Interviewer: The target is the bacterial addiction module toxin RelE: MKYKKIIIQNNKELDRFFNKNKKYEDFIKYTINKNTINLIKEKPYKIKTCRGLKYEGKTIYEYKISYNKFLEWRVAYIYKDDEIIIFFISNIIIKNEFLKLLSNVRGVSK

The starting binder is a nanobody, numbered sequentially along its chain: EVQLVESGGGVVQPGGSLRLSCAASGFTFRDHVMYWYRQAAGIERELIASIFSDGYTEYVDSVKGRFTISRDNSENTMYLQMNSLRAEDTGLYYCAKEVFENTRRGSIFYTAPYWGQGTLVTVSS

Folding the sequences together gives this model.
């Protein structure tokens, strides 16, 4: 795999997200760190695109992470050089609602 | 300097047991998530077990119920108890620590962790 870094970006949306989800912050970061590359390599069918939206001109990819059956998050990211950049995470699991939230994130365009 | 030294590997028959140890130094062990990886010949290292600072554990499906990860924070040591060993468990077993830094760009996780030298486990009939 050519990607050498996973970056959970400093931005207002993620600051707000982690403040609301402090109890699970270590779990979420661990899961992003270990499972993103594994999904890309072994289970690419679990990664979807956010059609109609771009972040900084790049295709937005998303996948879910689960603490348990009732507690899940969607993670949005882009590829940039040898980096995977996580720029948005939400408790909203319904895809259309997630895309609506994404469309209002700074740096997201059509 | 971060140092991770694995021990406890050896040759064992199918169905047997081994206990691996990882002696850690150069960081505050109790505060960090620790991992066991393994590498069979000809394939990439794979994560098999994780243990969080609070004792929460995770395993890949292929080892659930057979392997138990644990830690002793007073001795800066992590363990892997391997029971019901199978031929497909043969490989080099690595202790690993995540590489993480906070920067103005964000939290950066490097995909290559800190590794020990590994300890060889051979399961043969």
């Amino acid at each position: 795999m050519k990607y050498k870094k996973i970056i959970i970006q400093n931005n207002k949306e993620l600051d707000r997200f982690f403040n609301k989800n402090k109890k699970y912050e270590d779990f979420i970061k661990y899961t992003i760190n270990k499972n993103t590359i594994n999904l890309i390599k072994e289970k690419p069918y679990k990664i979807k695109t956010c059609r109609g939206l771009k972040y900084e001109g790049k295709t937005i990819y998303e996948y879910k992470i689960s603490y348990n059956k009732f507690l899940e998050w969607r993670v949005a990211y882009i590829y940039k050089d040898d980096e995977i950049i996580i720029f948005f995470i939400s408790n909203i699991i319904i895809k259309n609602e997630f895309l609506k939230l994404l469309s209002n994130v700074r740096g997201v365009s059509k | 300097e971060v140092q991770l030294v694995e021990s406890g590997g050896g040759v064992v028959q199918p169905g047997g047991s081994l206990r691996l140890s990882c002696a850690a130094s150069g960081f505050t062990f109790r505060d960090h998530v620790m991992y066991w990886y393994r590498q069979a010949a000809g394939i990439e290292r794979e994560l098999i077990a994780s243990i969080f600072s609070d004792g929460y554990t995770e395993y890949v499906d292929s080892v659930k119920g057979r392997f138990t990860i644990s830690r002793d924070n007073s001795e800066n040591t992590m363990y892997l108890q391997m029971n019901s060993l199978r031929a497909e468990d043969t490989g080099l077993y690595y202790c690993a620590k995540e590489v993480f830094e906070n920067t103005r760009r964000g939290s950066i996780f490097y995909t290559a962790p800190y590794w020990g030298q590994g300890t060889l486990v051979t399961v043969s009939s």

Where do they meet?

Designer: The binder's CDR3 loop pairs backbone to backbone with a target strand around I6 and I8, while CDR1 and CDR2 face a target helix bearing F27, K29, Y30, N33 and K34. All structures and outcomes here are computed, not measured.

Interviewer: Does V33->T + F52->E + Y110->R give the binder better affinity?

Designer: No, far poorer predicted affinity, with no reliable pose. In the parent sequence, our best so far, V33 touches target Y30, F52 covers F27 and Y30, and Y110 rests against K5. A carboxylate beside aromatic rings and an arginine beside lysine could both be unfavorable.

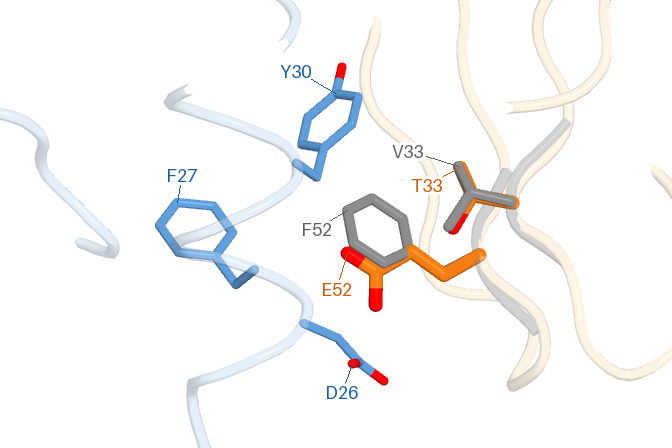
F52->E and V33->T overlaid on the parent pose near target D26, F27 and Y30, with old side chains gray, new ones orange and target residues blue. Only one of the repeated predictions is pictured each time, with dashes for its possible hydrogen bonds; the text counts only contacts that most of the models share.

Interviewer: How would F52->Y + Y110->Q + T111->W change the interaction?

Designer: It would weaken greatly in the prediction, leaving the binder's placement uncertain. Binder T111 hydrogen-bonds to the backbone of target Y3 and K4, where tryptophan may not fit, though the other swaps could also contribute.

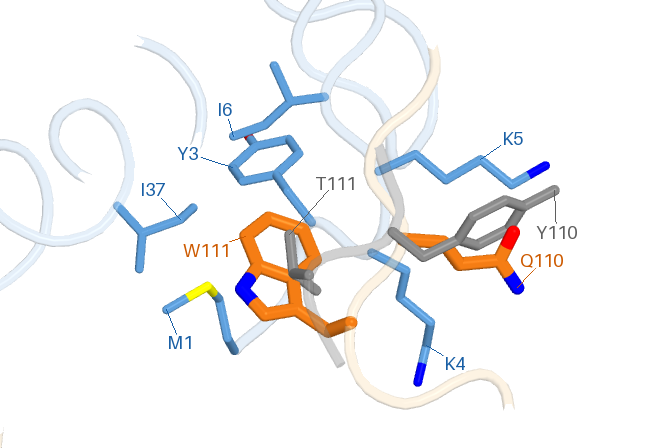
T111->W and Y110->Q near target Y3, K4, K5, I6 and I37.

Interviewer: What does E98->D + V99->K do to binding?

Designer: It strengthens predicted binding, and both CDR3 swaps carry forward. E98 only grazes target N33, whereas the shorter D98 hydrogen-bonds to it, packs against Y30 and forms a salt bridge with K34. Neither residue at binder position 99 makes lasting contact, so a better-placed carboxylate is the likelier explanation.

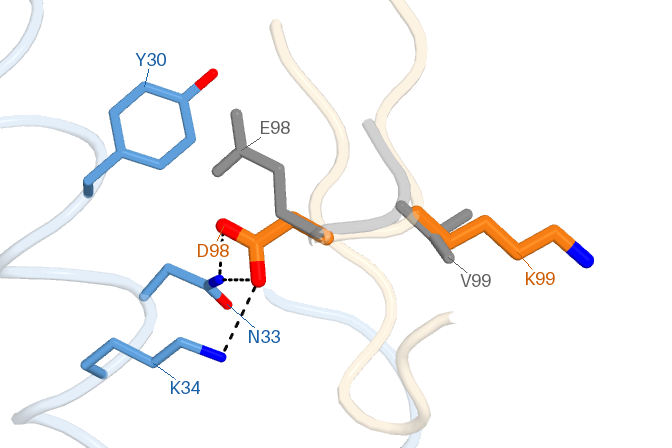
E98->D and V99->K with target Y30, N33 and K34.

Interviewer: What consequence does R105->S + F109->R + Y110->L have?

Designer: Modelled binding becomes much weaker, without a dependable pose. Serine cannot replace R105's salt bridge to target E83. Binder F109 nestles among target I8, K29, Y30 and N33, where arginine would probably meet repulsion from the lysine.

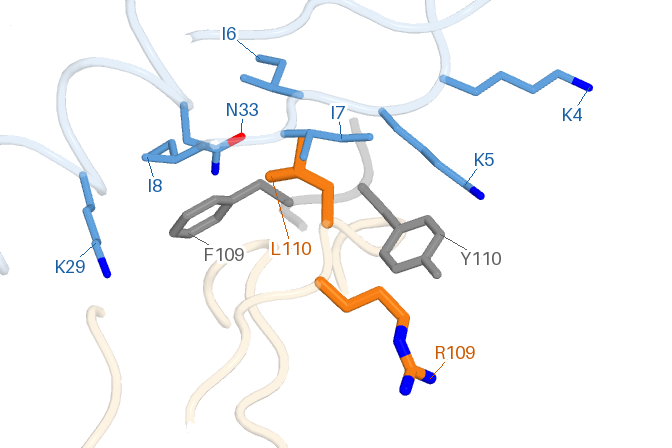
F109->R and Y110->L overlaid on the parent pose near target K5, I8, K29 and N33.

Interviewer: How would binding shift with V33->M + G106->Y?

Designer: It is predicted to weaken sharply, and no clear pose emerges. Binder V33 sits against target Y30, and G106 skims I8, Q9 and N10. Both replacements are larger, so crowding is plausible.

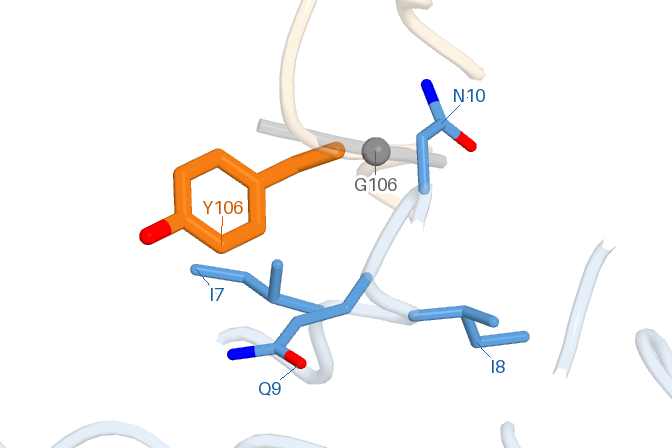
G106->Y beside target I7, I8, Q9 and N10.

Interviewer: Does Y35->D + S107->I improve on the parent sequence's affinity?

Designer: Yes, predicted affinity is far better, and both swaps stay. In CDR1, Y35 merely leans on target K34, while D35 forms a salt bridge with it and hydrogen-bonds to Y30. Binder I107 keeps the backbone bond to target I8 but trades serine's hydrogen bond to K29 for packing. Elsewhere, binder S50 gains a hydrogen bond to target Y30, and T111 loses those to Y3 and K4. A second acid beside K34 looks helpful, though neither swap is tested alone.

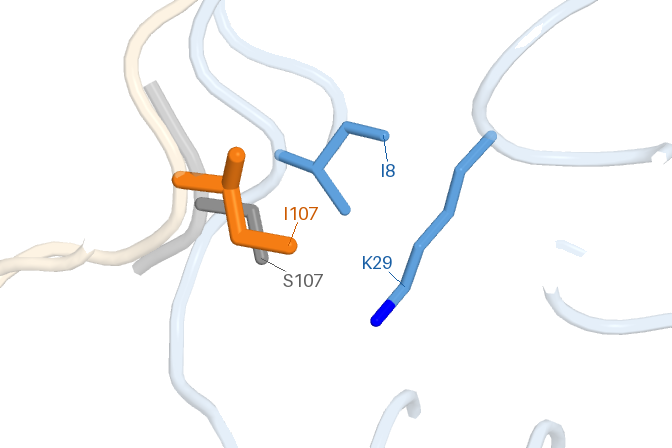
S107->I beside target I8 and K29.

Interviewer: How would Y56->F + I107->V + Y110->F change the interaction?

Designer: The computed interaction would be much weaker. The shorter V107 loses its packing against target K29. Binder F56 still touches target F27 and Y67, and F110 still touches K5, so the contacts hardly explain so large a drop.

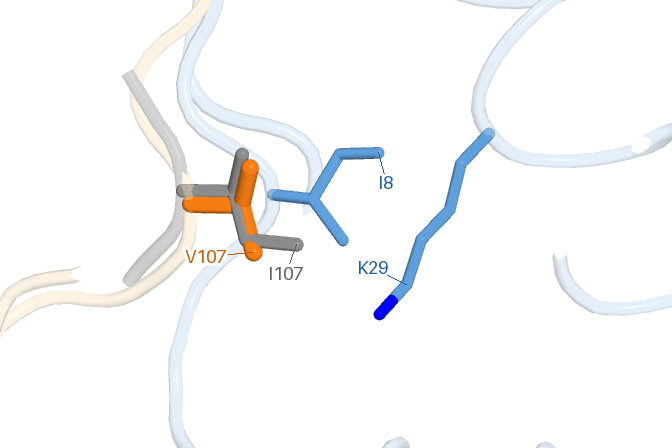
I107->V beside target I8 and K29.

Interviewer: What does Y56->H + I107->S do to binding?

Designer: It greatly weakens predicted binding. In CDR2, Y56 spans target F27 and Y67, but histidine reaches only Y67. Binder S107 exchanges packing against target K29 for a hydrogen bond. The lost packing may outweigh the gains, which include a salt bridge from binder E44 to target K41.

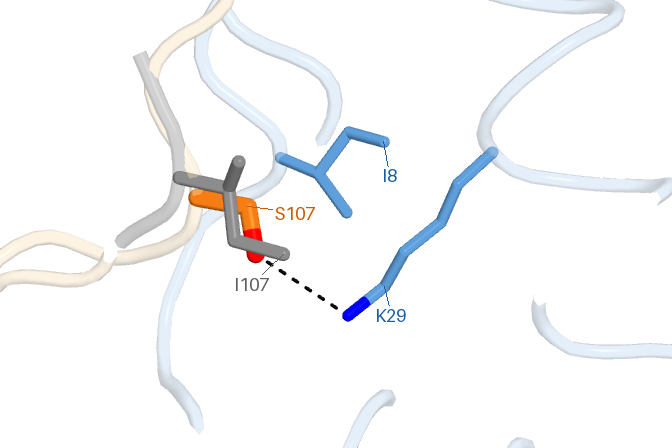
I107->S beside target I8 and K29.

Interviewer: What follows from I107->S + T111->P + A112->G?

Designer: Predicted binding becomes stronger, making this the parent sequence. Here S107 both hydrogen-bonds to target K29 and packs against it. Binder P111 touches target Y3 and K4, where threonine touches only Y3, and G112 brushes Y3, where alanine has no lasting contact. Proline may brace the loop, offsetting binder F109's lost contact with target I8, but no single swap can take the credit.

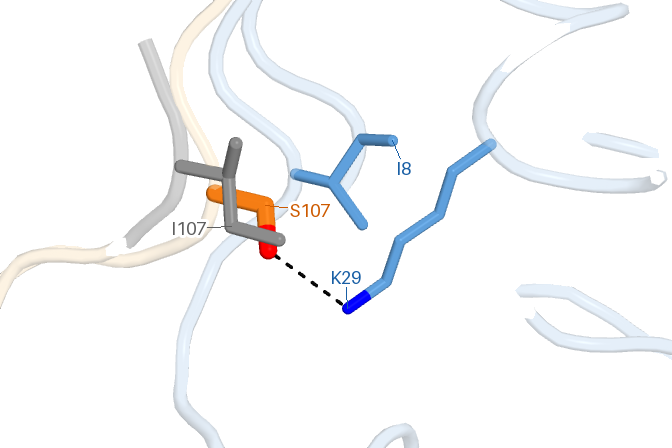
I107->S with target I8 and K29.

Interviewer: How would binding shift with D35->T + G106->P + S107->N?

Designer: It is expected to weaken severely, and the pose is unresolved. Threonine lacks the charge that pairs D35 with target K34. Proline may also distort the binder's backbone between its bonds to target I8 and N10.

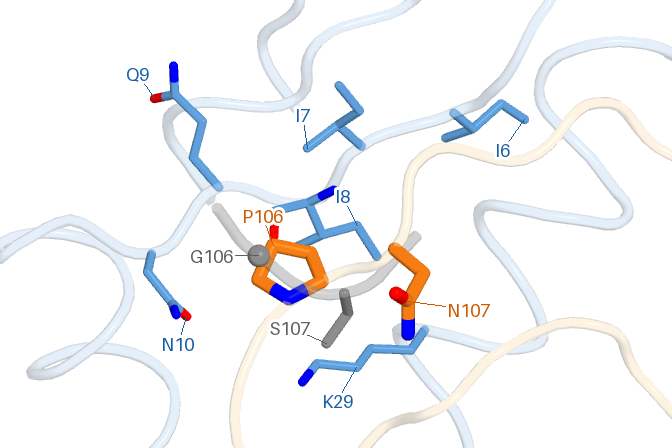
S107->N and G106->P overlaid on the parent pose near target I6 through N10 and K29.

Interviewer: Does S50->M + F109->Q + P111->L give better affinity?

Designer: No, computed affinity is far poorer, with no trustworthy pose. Methionine removes the hydroxyl that binder S50 offers target Y30, glutamine removes the ring lying against target K29 and N33, and leucine gives up proline's rigidity. Any of these could matter.

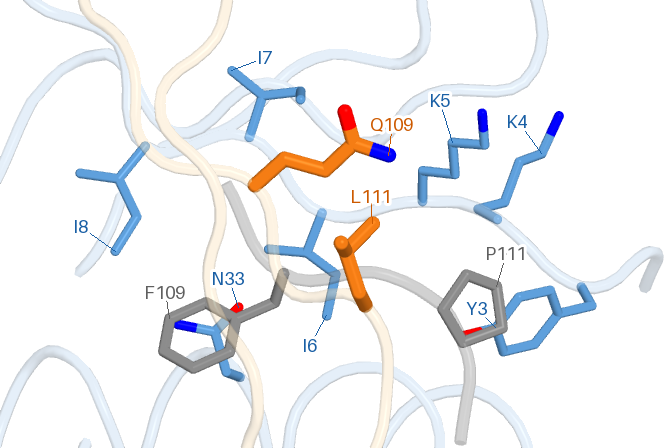
F109->Q and P111->L near target Y3 through I8 and N33.

Interviewer: How would F52->G + S107->M + P111->A change the interaction?

Designer: It would weaken the modelled interaction greatly. Glycine forfeits all of F52's packing against target D26, F27 and Y30. Binder M107 still touches target K29 but loses the hydrogen bond to it, and A111 only grazes K4. The losses probably add up.

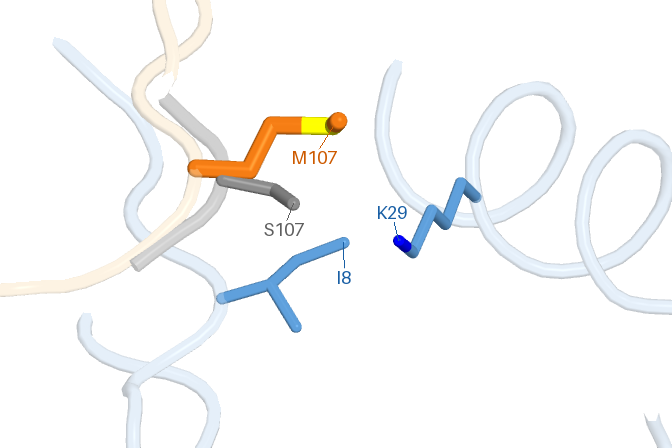
S107->M beside target I8 and K29.

Interviewer: What does F109->R + P111->T do to binding?

Designer: It weakens predicted binding drastically, leaving no convincing pose. Threonine at 111 is compatible with a bound pose in earlier variants, so suspicion falls more on replacing F109's ring with a positive charge near target K29.

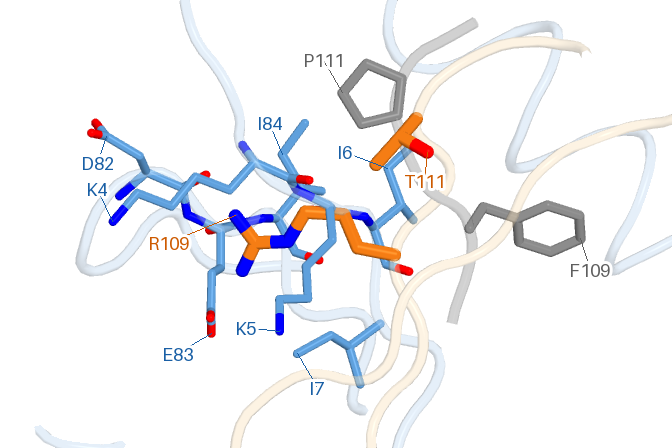
F109->R and P111->T overlaid on the parent pose near target K4 through I7 and D82 through I84.

Interviewer: What consequence does Y56->H + T103->I have?

Designer: Computed binding becomes much weaker, and the placement is uncertain. Binder T103 scarcely reaches target N10, whereas Y56 lies against F27 and Y67. Both variants with H56 fare badly, which suggests that tyrosine suits this aromatic patch better, although each carries another swap.

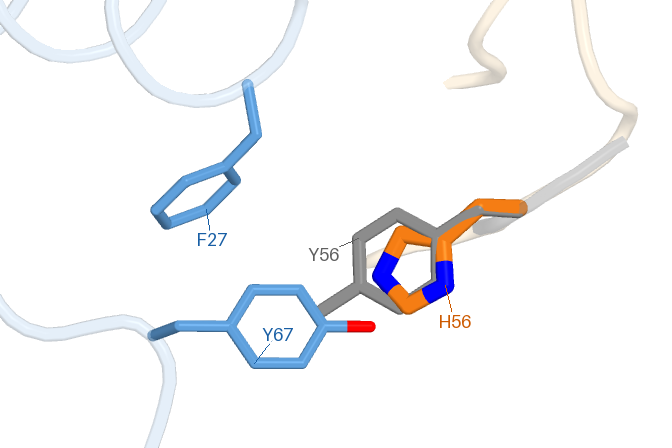
Y56->H overlaid on the parent pose near target F27 and Y67.

Interviewer: How would binding shift with R105->T + I108->M + F109->L?

Designer: It is predicted to fall steeply, with no settled pose. Threonine cannot form R105's salt bridge to target E83. The other swaps stay hydrophobic but may spoil the fit of I108 against target K5 and I7, and of F109 against K29 and N33.

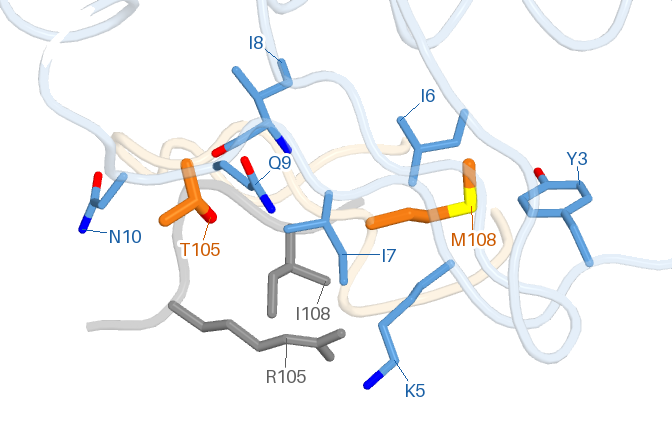
R105->T and I108->M overlaid on the parent pose near target Y3 and K5 through N10.

Interviewer: Does V33->A + F109->T + Y110->L give better affinity?

Designer: No, far poorer predicted affinity, and the pose is too uncertain to read. All three side chains shrink, which would plausibly reduce packing against target Y30, K29, N33 and K5.

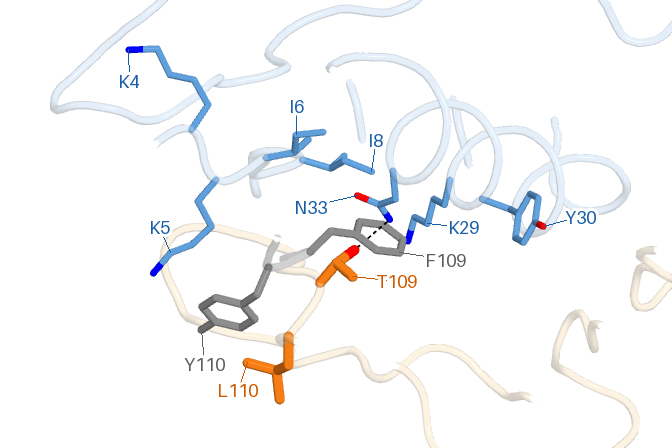
F109->T and Y110->L near target K5, K29, Y30 and N33.

Interviewer: Which variant ranks highest overall?

Designer: The one carrying Y35->D + E98->D + V99->K + T111->P + A112->G, with serine back at 107. Its interface is confidently modelled, and it is predicted to bind far better than the start.

Its sequence is: EVQLVESGGGVVQPGGSLRLSCAASGFTFRDHVMDWYRQAAGIERELIASIFSDGYTEYVDSVKGRFTISRDNSENTMYLQMNSLRAEDTGLYYCAKDKFENTRRGSIFYPGPYWGQGTLVTVSS

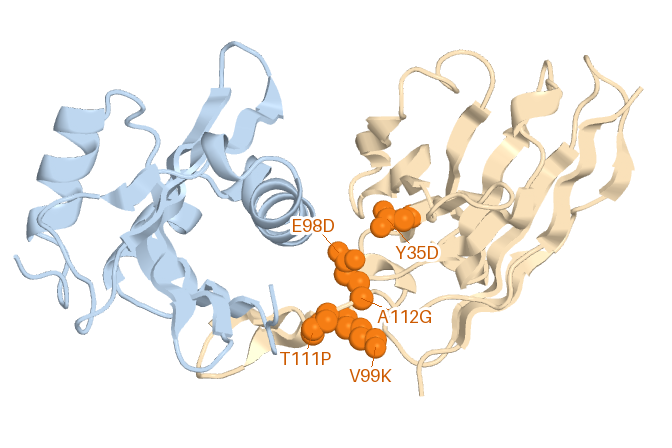
The final complex, with the target pale blue, the binder pale orange and side chains that differ from the start as orange spheres.

Interviewer: What does this target want from a binder?

Designer: The predictions favor aspartates at binder positions 35 and 98 around target K34, with S50 hydrogen-bonding to Y30. They favor a compact V33 and aromatic F52 and Y56 over the target's Y30, F27 and Y67 patch. In CDR3, they favor backbone pairing with the target strand, R105 reaching target E83, and serine or isoleucine at 107 against K29, depending on the surrounding sequence. Binder I108, F109, Y110 and P111 supply further packing.

They disfavor variants that lose the ring at 52 or 109, put histidine at 56, or replace G106 with something bulky or rigid. Since every variant combines swaps, these preferences for individual positions remain inferences.